Fitting an antibody to a lysine-rich helix of a DUF448 protein

One lysine sat in the middle of this site, on a helix where loops from both antibody chains closed around it. It belonged to the target, a DUF448 domain-containing protein from a Clostridiales bacterium, and the binder was an antibody Fv. Every structure and binding outcome here was computed, not measured.

Target sequence: MKSNKQPTRTCIACKQQNDKKNLLRIVKTEDGAVLDKTGKSNGRGAYICNDIKCIEKCIKSKALNRAFSTNIQPNVYEKLKEDFLAGNNQ

Starting design: VH: EVQLVESGGGLVQPGGSLRLSCAASGFTFRRLIMSWVRQAPGKGLEWVSVIYNGDRTHYADSVKGRFTISRHNSKNTLYLQMNSLRAEDTAVYYCAREGLSDVVWGQGTTVTVSS VL: DIVMTQSPSFLSASVGDRVTITCRASQGIDGDFLAWYQQKPGKAPKLLIYAADELKSGVPSRFSGSGSGTEFTLTISSLQPEDFATYYCQQTWNPKAYTFGQGTKLEIK

In silico complex, binder last:
Amino acid sequence: MKSNKQPTRTCIACKQQNDKKNLLRIVKTEDGAVLDKTGKSNGRGAYICNDIKCIEKCIKSKALNRAFSTNIQPNVYEKLKEDFLAGNNQ
Amino acid sequence: EVQLVESGGGLVQPGGSLRLSCAASGFTFRRLIMSWVRQAPGKGLEWVSVIYNGDRTHYADSVKGRFTISRHNSKNTLYLQMNSLRAEDTAVYYCAREGLSDVVWGQGTTVTVSS
Amino acid sequence: DIVMTQSPSFLSASVGDRVTITCRASQGIDGDFLAWYQQKPGKAPKLLIYAADELKSGVPSRFSGSGSGTEFTLTISSLQPEDFATYYCQQTWNPKAYTFGQGTKLEIK
């Protein structure tokens, strides 16, 4: 049974709900979008599952374009994947 | 070179235990999804277990309560602890690095549960 | 769990034939999490198609996938000798269980 104390959000990639702790926040910036390492950065945010499958789907479907109502450049998507994976290499 | 190599298979009696290992090389799987998949002789593929970033885990009903997936990120090693083994657990066990387009499989290790 | 049911379970065909294998999910899934694998005896499965219809790099163009919702198909347009194998669909849409179809064995007629 899911605890009522756990906030939930919808992943912009797979559209499934998940506990916020299992999601990453992506925040819109002046230059594009970045992973929000603190979870508290100012600006418009979107949530994605904390896993490689949803990162890859986000890139494939250009989910950030829809979430932020703007054209997000391909290099921003590639940087997002690189930043996600970099934690795996450190 | 990206590789997964399973080990720890062998012959065990019913009710016994085994611990499988899956060593990763050419990548680190700290933030990745890892899974175990098995295949009984002459049968199809059966998903067994998955571990996510943050060590969230799930199991097939057939192994729940008996098997435990875990990993040691600094050793790049995935584990499957198998307890209370049954004849129907006899299979080749594969580990896999999950993704959409970039899925990597090991070669498998054989577990035989027999009296 | 989402049950994946393949049809047929067994198929006999000749080199040059066109073959279609169907995979049905017990409930609707996002096709981006539907994959097709080829497996030859003694070897690990090999990814052919991901996201229902995307060809994995290095896989011949005679392989194709289609479908959405509950029904997905793998098509081989002109069978080659190396295509005789067992084929599996898998869904990873349900984060709690990554279920496979029961498999389709494709043999030489």

Antibody residues carry H: or L: for the heavy or light chain, and target residues have no prefix. Numbering runs sequentially along each chain.

That lysine, K53, was initially surrounded by H:I33, H:L100, L:F33, L:T92 and L:Y98. Further along the helix, K57 and K60 formed salt bridges with an acidic patch made of L:D30, L:D32 and L:E54. A script chose the swaps, making each mutant from the best design so far, called the baseline.

1. With H:R31L, H:L100Q and L:W93N in place, predicted binding was far weaker than for the baseline. H:R31 had rested against F84 and G87, H:L100 against K53, E56 and K57, and L:W93 against C14 and Q16. The mutant could not be placed reliably on the target. Trading leucine and tryptophan for polar amides may have removed too much nonpolar surface, though no swap was tested alone.

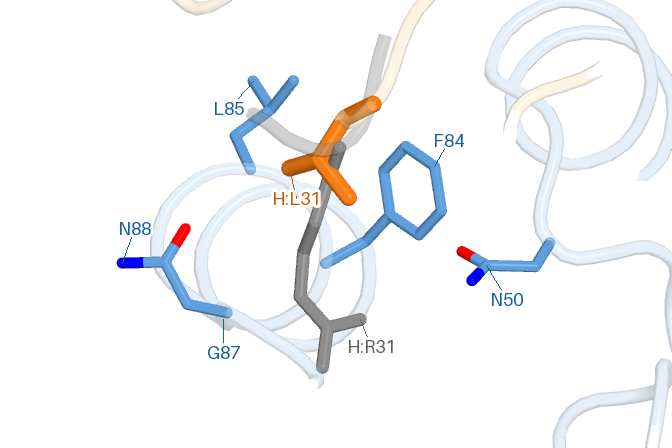
H:R31L near F84, L85 and G87, with the old side chain in gray, the new one in orange and target residues in blue. Here and below, any dashes link polar atoms that lie close in one sampled model; a bond that most other predictions lack is treated as absent in the text.

2. Against the target, H:G99L, L:D32E and L:F33Y made for an essentially unchanged binder in the prediction. H:L99 leaned on I52 and E56, which glycine had only brushed. However, L:E32 lost the salt bridge to K57 while keeping the one to K60, and L:Y33 held on to K53 but left C14 and K57. Gains and losses may have cancelled, and the baseline stayed.

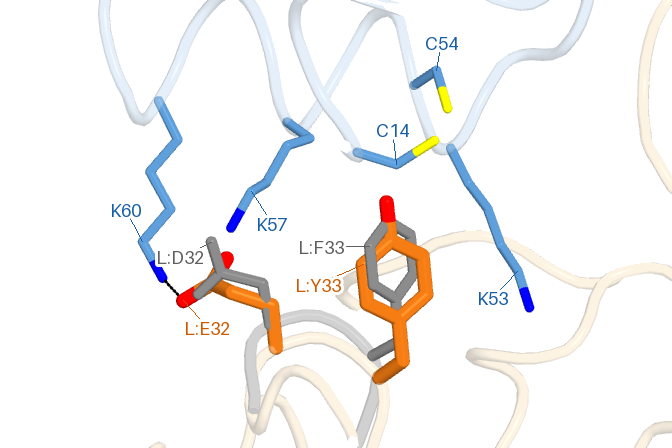
L:F33Y and L:D32E, shown with C14, K53, K57 and K60.

3. The predicted outcome for H:R31N, L:T92S and L:P95R, compared with the baseline, was a gain. Where proline had grazed Q16, L:R95 formed a salt bridge with D51. L:S92 hydrogen-bonded to K53 through its side chain instead of its backbone, while H:N31 sat more loosely on F84 and G87 than arginine had. Elsewhere, H:E98 gained a salt bridge to K53 and H:R56 a hydrogen bond to the N50 backbone. Better charge pairing is a plausible reason, but the credit belonged to the set, and all three swaps were carried forward.

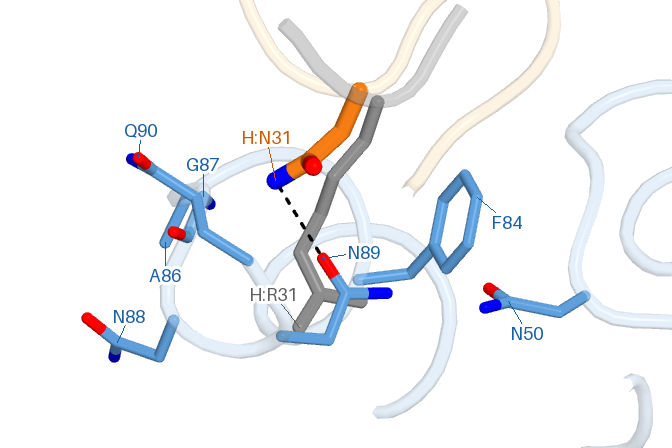
H:R31N, shown with F84, A86 and G87.

4. Together, H:N53L, H:E98S and L:F33R strongly disfavored binding in the model, leaving no dependable bound structure. In the baseline, H:N53 hydrogen-bonded to N50, H:E98 paired with K53, and L:F33 lay against C14, K53 and K57. Removing an acid and adding an arginine beside those lysines probably upset the charge match, and leucine had no side-chain group to bond with N50.

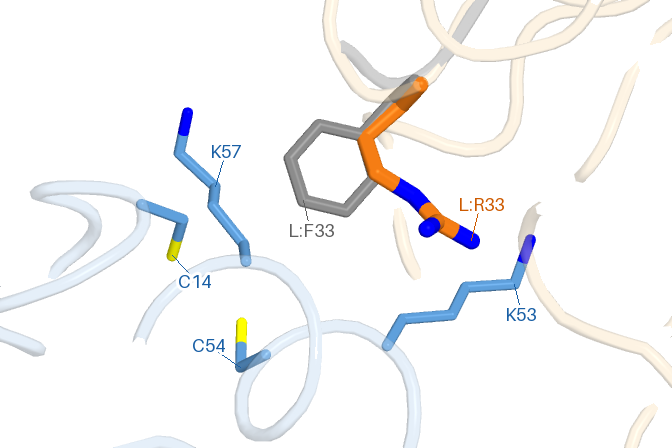
L:F33R laid onto the baseline's pose, beside C14, K53, C54 and K57.

5. The H:T28Y mutant, modelled with the target, seemed no different as a binder and was not kept. Threonine had made no lasting contact, and the larger tyrosine only skimmed N89. Nearby, H:L32 settled against I52 without evident benefit. The swapped position appeared too peripheral for an aromatic ring to add much.

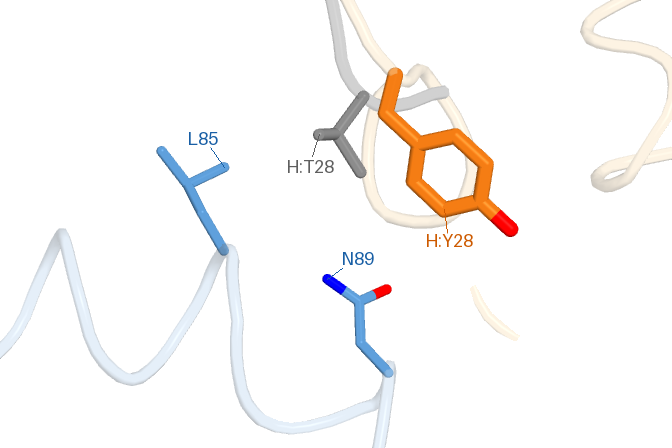
H:T28Y, shown with L85 and N89.

6. With H:G99H, H:L100D and L:F33L in place, computed binding was much weaker than for the baseline, and no trustworthy complex emerged. H:L100 and L:F33 had both covered K53 and K57, while H:G99 lay just within reach of I52, K53 and E56. Aspartate may have been repelled by E56, histidine may have crowded the helix, or the phenyl ring may have been missed. This mutant could not separate those possibilities.

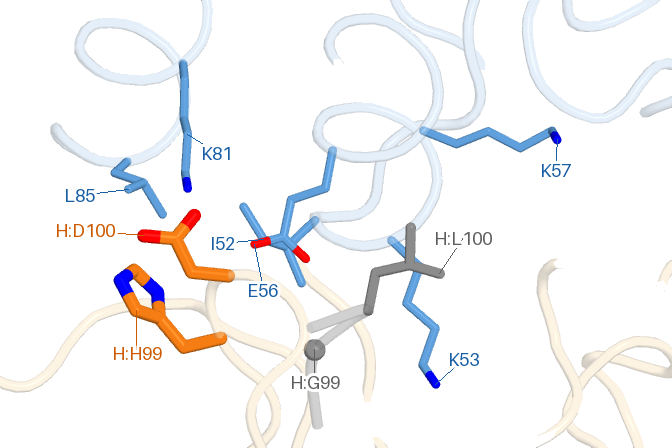
H:L100D and H:G99H laid onto the baseline's pose, near I52, K53, E56 and K57.

7. H:L32A, L:D30N and L:R95G made for a far worse predicted binder, whose position on the target was uncertain. H:L32 had made only glancing contact with L85, but L:D30 had paired with K57 and L:R95 with D51. Neither asparagine nor glycine can form a salt bridge, so the lost charges were the likeliest cause, although alanine could also have loosened the heavy-chain loop.

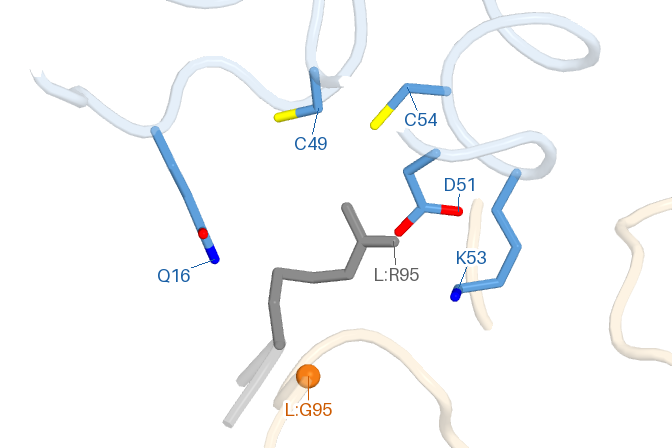
L:R95G, shown with Q16, D51 and K53.

8. For H:I33W alone, the computed outcome against the baseline was a large loss. Isoleucine had fitted against D51, I52 and K53. Tryptophan kept D51 and hydrogen-bonded to the N50 backbone, but gave up I52 and K53. Meanwhile, H:N53 and H:R56 lost their hydrogen bonds to N50, H:Y52 left D51, and H:D102 came close to the like-charged E56. The bulky ring apparently won its own bond by displacing its neighbors.

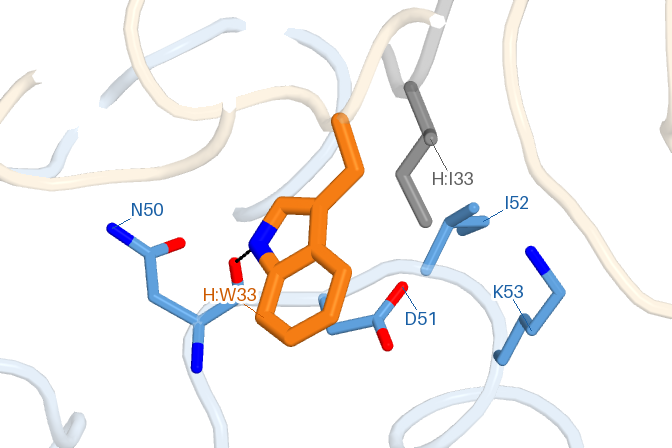
H:I33W, shown with N50, D51, I52 and K53.

9. The combination of H:R30W, L:R95F and L:Y98L was predicted to disfavor binding heavily. H:R30 had bonded to the A86 backbone and touched G87, whereas tryptophan rested on N89. L:F95 lost the D51 salt bridge and merely brushed Q16, and L:L98 kept little of tyrosine's contact with K53. The H:R56 bond to N50 and the H:I33 contact with I52 also went. Both mutants that removed L:R95 fared badly, which suggested that it mattered, though each carried other swaps.

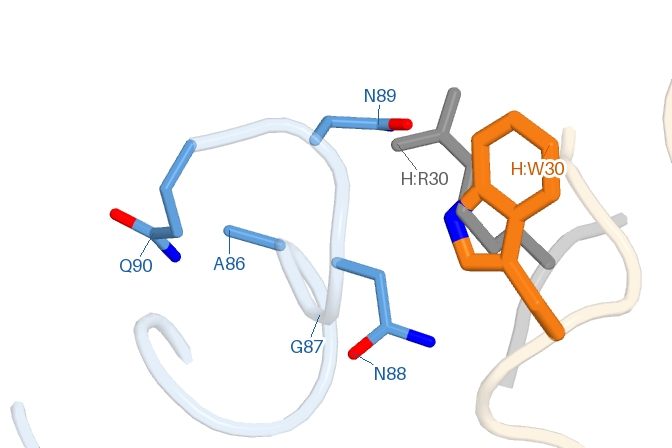
H:R30W, shown with A86, G87 and N89.

10. Modelled in the complex, H:R30K seemed to bind about as well as the baseline, which was retained. Lysine stayed against G87 but dropped arginine's hydrogen bond to the A86 backbone, while H:L32 gained contact with I52. That hydrogen bond looked dispensable, at least with a long, positive side chain still present.

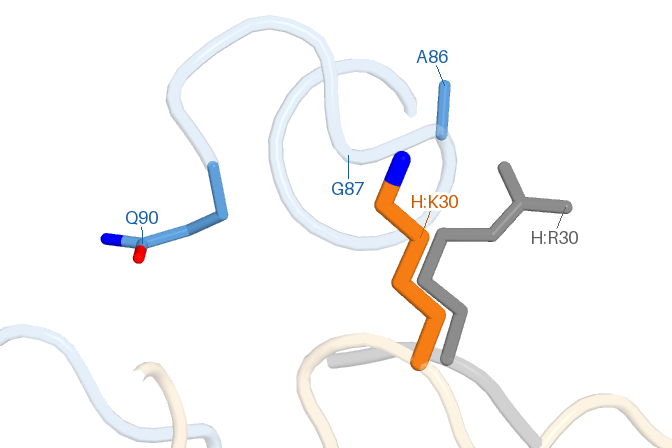
H:R30K, shown with A86, G87 and Q90.

11. With H:G99S in place, predicted binding was stronger than for the baseline. Glycine had scarcely reached I52, K53 and E56, whereas serine nestled against I52 at no cost to other contacts. It probably filled a small gap. Leucine had also reached I52 in mutant 2, where the accompanying swaps may have hidden a benefit. H:G99S joined the baseline.

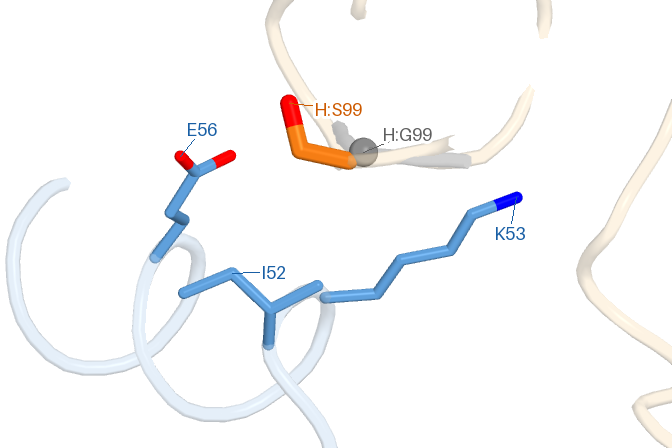
H:G99S, shown with I52, K53 and E56.

12. H:V103T, L:K96E and L:A97S made for a binder of about the same expected strength, and were not adopted. None of these positions engaged the target consistently before or after, which probably explains why even a charge reversal next to L:R95 passed unnoticed.

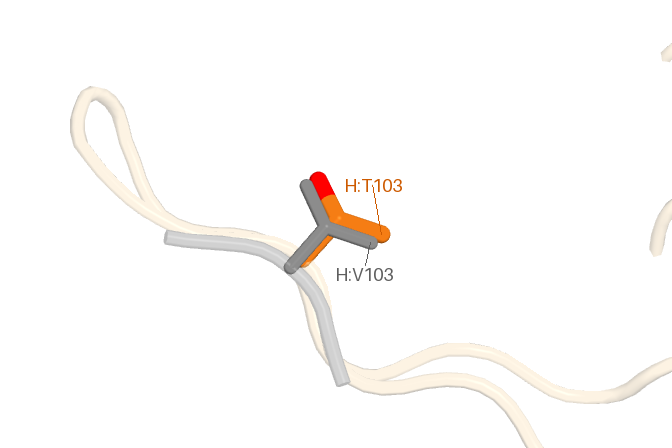
H:V103T, with no target residue near enough to be drawn.

13. The predicted result of H:I33V, L:E54R and L:Y98L, relative to the baseline, was a loss. The shorter H:V33 kept I52 but no longer reached D51 or K53. L:R54 replaced a salt bridge to K60 with a positive charge close to that lysine, and H:S101 lost its backbone hydrogen bond to E56. L:Y98 was by now only grazing K53, as was its replacement, so repulsion and thinner packing were the more likely causes.

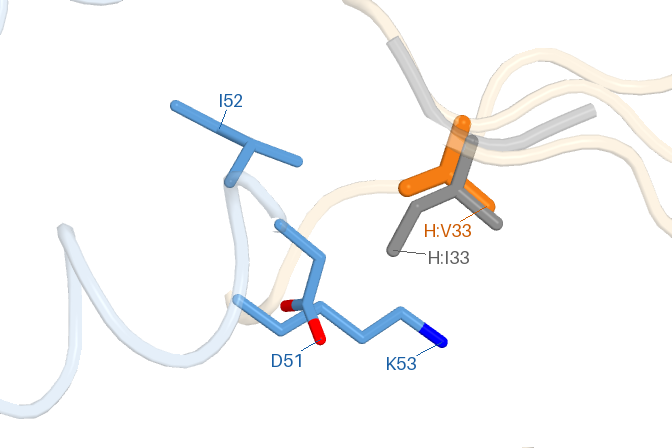
H:I33V, shown with D51, I52 and K53.

14. On its own, L:F33D disfavored binding in the model. Aspartate formed a salt bridge with K57, but gave up the ring's contact with C14, K53 and K57. In addition, H:L100 slipped off K53, H:N53 left F84, and H:S101 lost its bond to E56. A lysine has a long hydrocarbon stem beneath its charged tip, and covering those stems seemed worth more here than another charge pair.

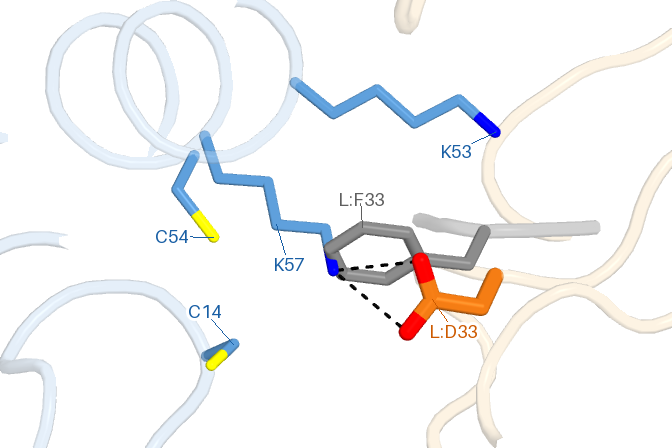
L:F33D, shown with C14, K53, C54 and K57.

15. The H:L100F mutant, modelled with the target, seemed a weaker binder. Phenylalanine preserved the backbone hydrogen bond to E56 and still lay against E56 and K57, but touched K60 instead of K53. L:D32 gained packing against K57 but lost its salt bridge to K60, while H:S99 left I52 and H:S101 lost its bond to E56. The ring was probably too large for a space that suited leucine.

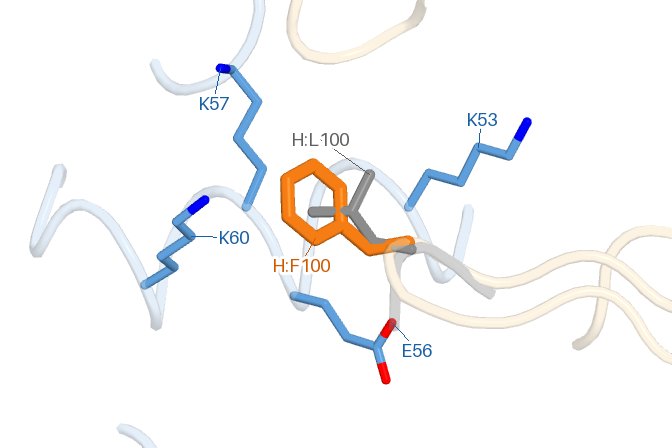
H:L100F, shown with K53, E56, K57 and K60.

The best design overall was mutant 11, which carried H:R31N, H:G99S, L:T92S and L:P95R. It was predicted to bind far better than the starting antibody, with a confidently modelled interface in which H:N31 now rested on F84 and hydrogen-bonded to its backbone.

Final design: VH: EVQLVESGGGLVQPGGSLRLSCAASGFTFRNLIMSWVRQAPGKGLEWVSVIYNGDRTHYADSVKGRFTISRHNSKNTLYLQMNSLRAEDTAVYYCARESLSDVVWGQGTTVTVSS VL: DIVMTQSPSFLSASVGDRVTITCRASQGIDGDFLAWYQQKPGKAPKLLIYAADELKSGVPSRFSGSGSGTEFTLTISSLQPEDFATYYCQQSWNRKAYTFGQGTKLEIK

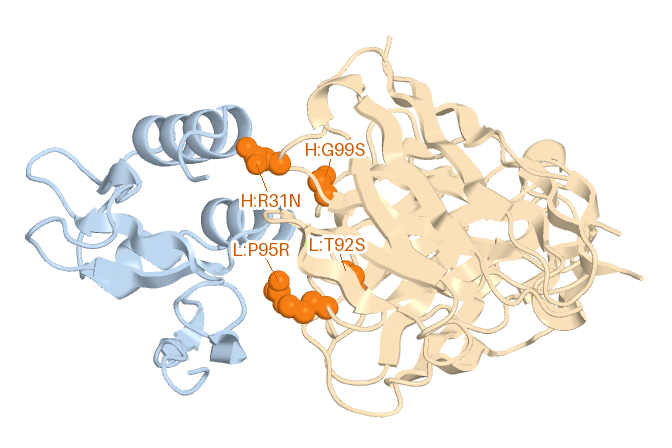
The whole final complex, with the target in pale blue, the antibody in pale orange and the side chains that differ from the start as orange spheres.

Above all, the predictions favored a binder that met the target's lysines with both charge and nonpolar surface. The acids were H:E98 for K53, L:D30 and L:D32 for K57, and L:D32 and L:E54 for K60. The cover came from an aromatic ring at L:F33 and a medium aliphatic side chain at H:L100, whose backbone joined that of H:S101 in bonding to E56.

Around this core, the preferred design had isoleucine at H:I33 across D51, I52 and K53, and a small side chain at H:S99 against I52. It also had a positive charge at L:R95 facing D51, hydrogen bonds from H:N53 and H:R56 to N50 and from L:S92 to K53, and the broad ring of L:W93 over C14 and Q16. Those latter residues were never tested singly, so their individual worth is less certain.

The predictions argued against extra bulk at H:I33 or H:L100 and against trading the L:F33 ring for a charge. The combined swaps also warned against removing salt bridges or placing arginine beside the lysines, while swaps at the fringe alone changed little. A new hydrogen bond or salt bridge was not enough when it cost the packing around it.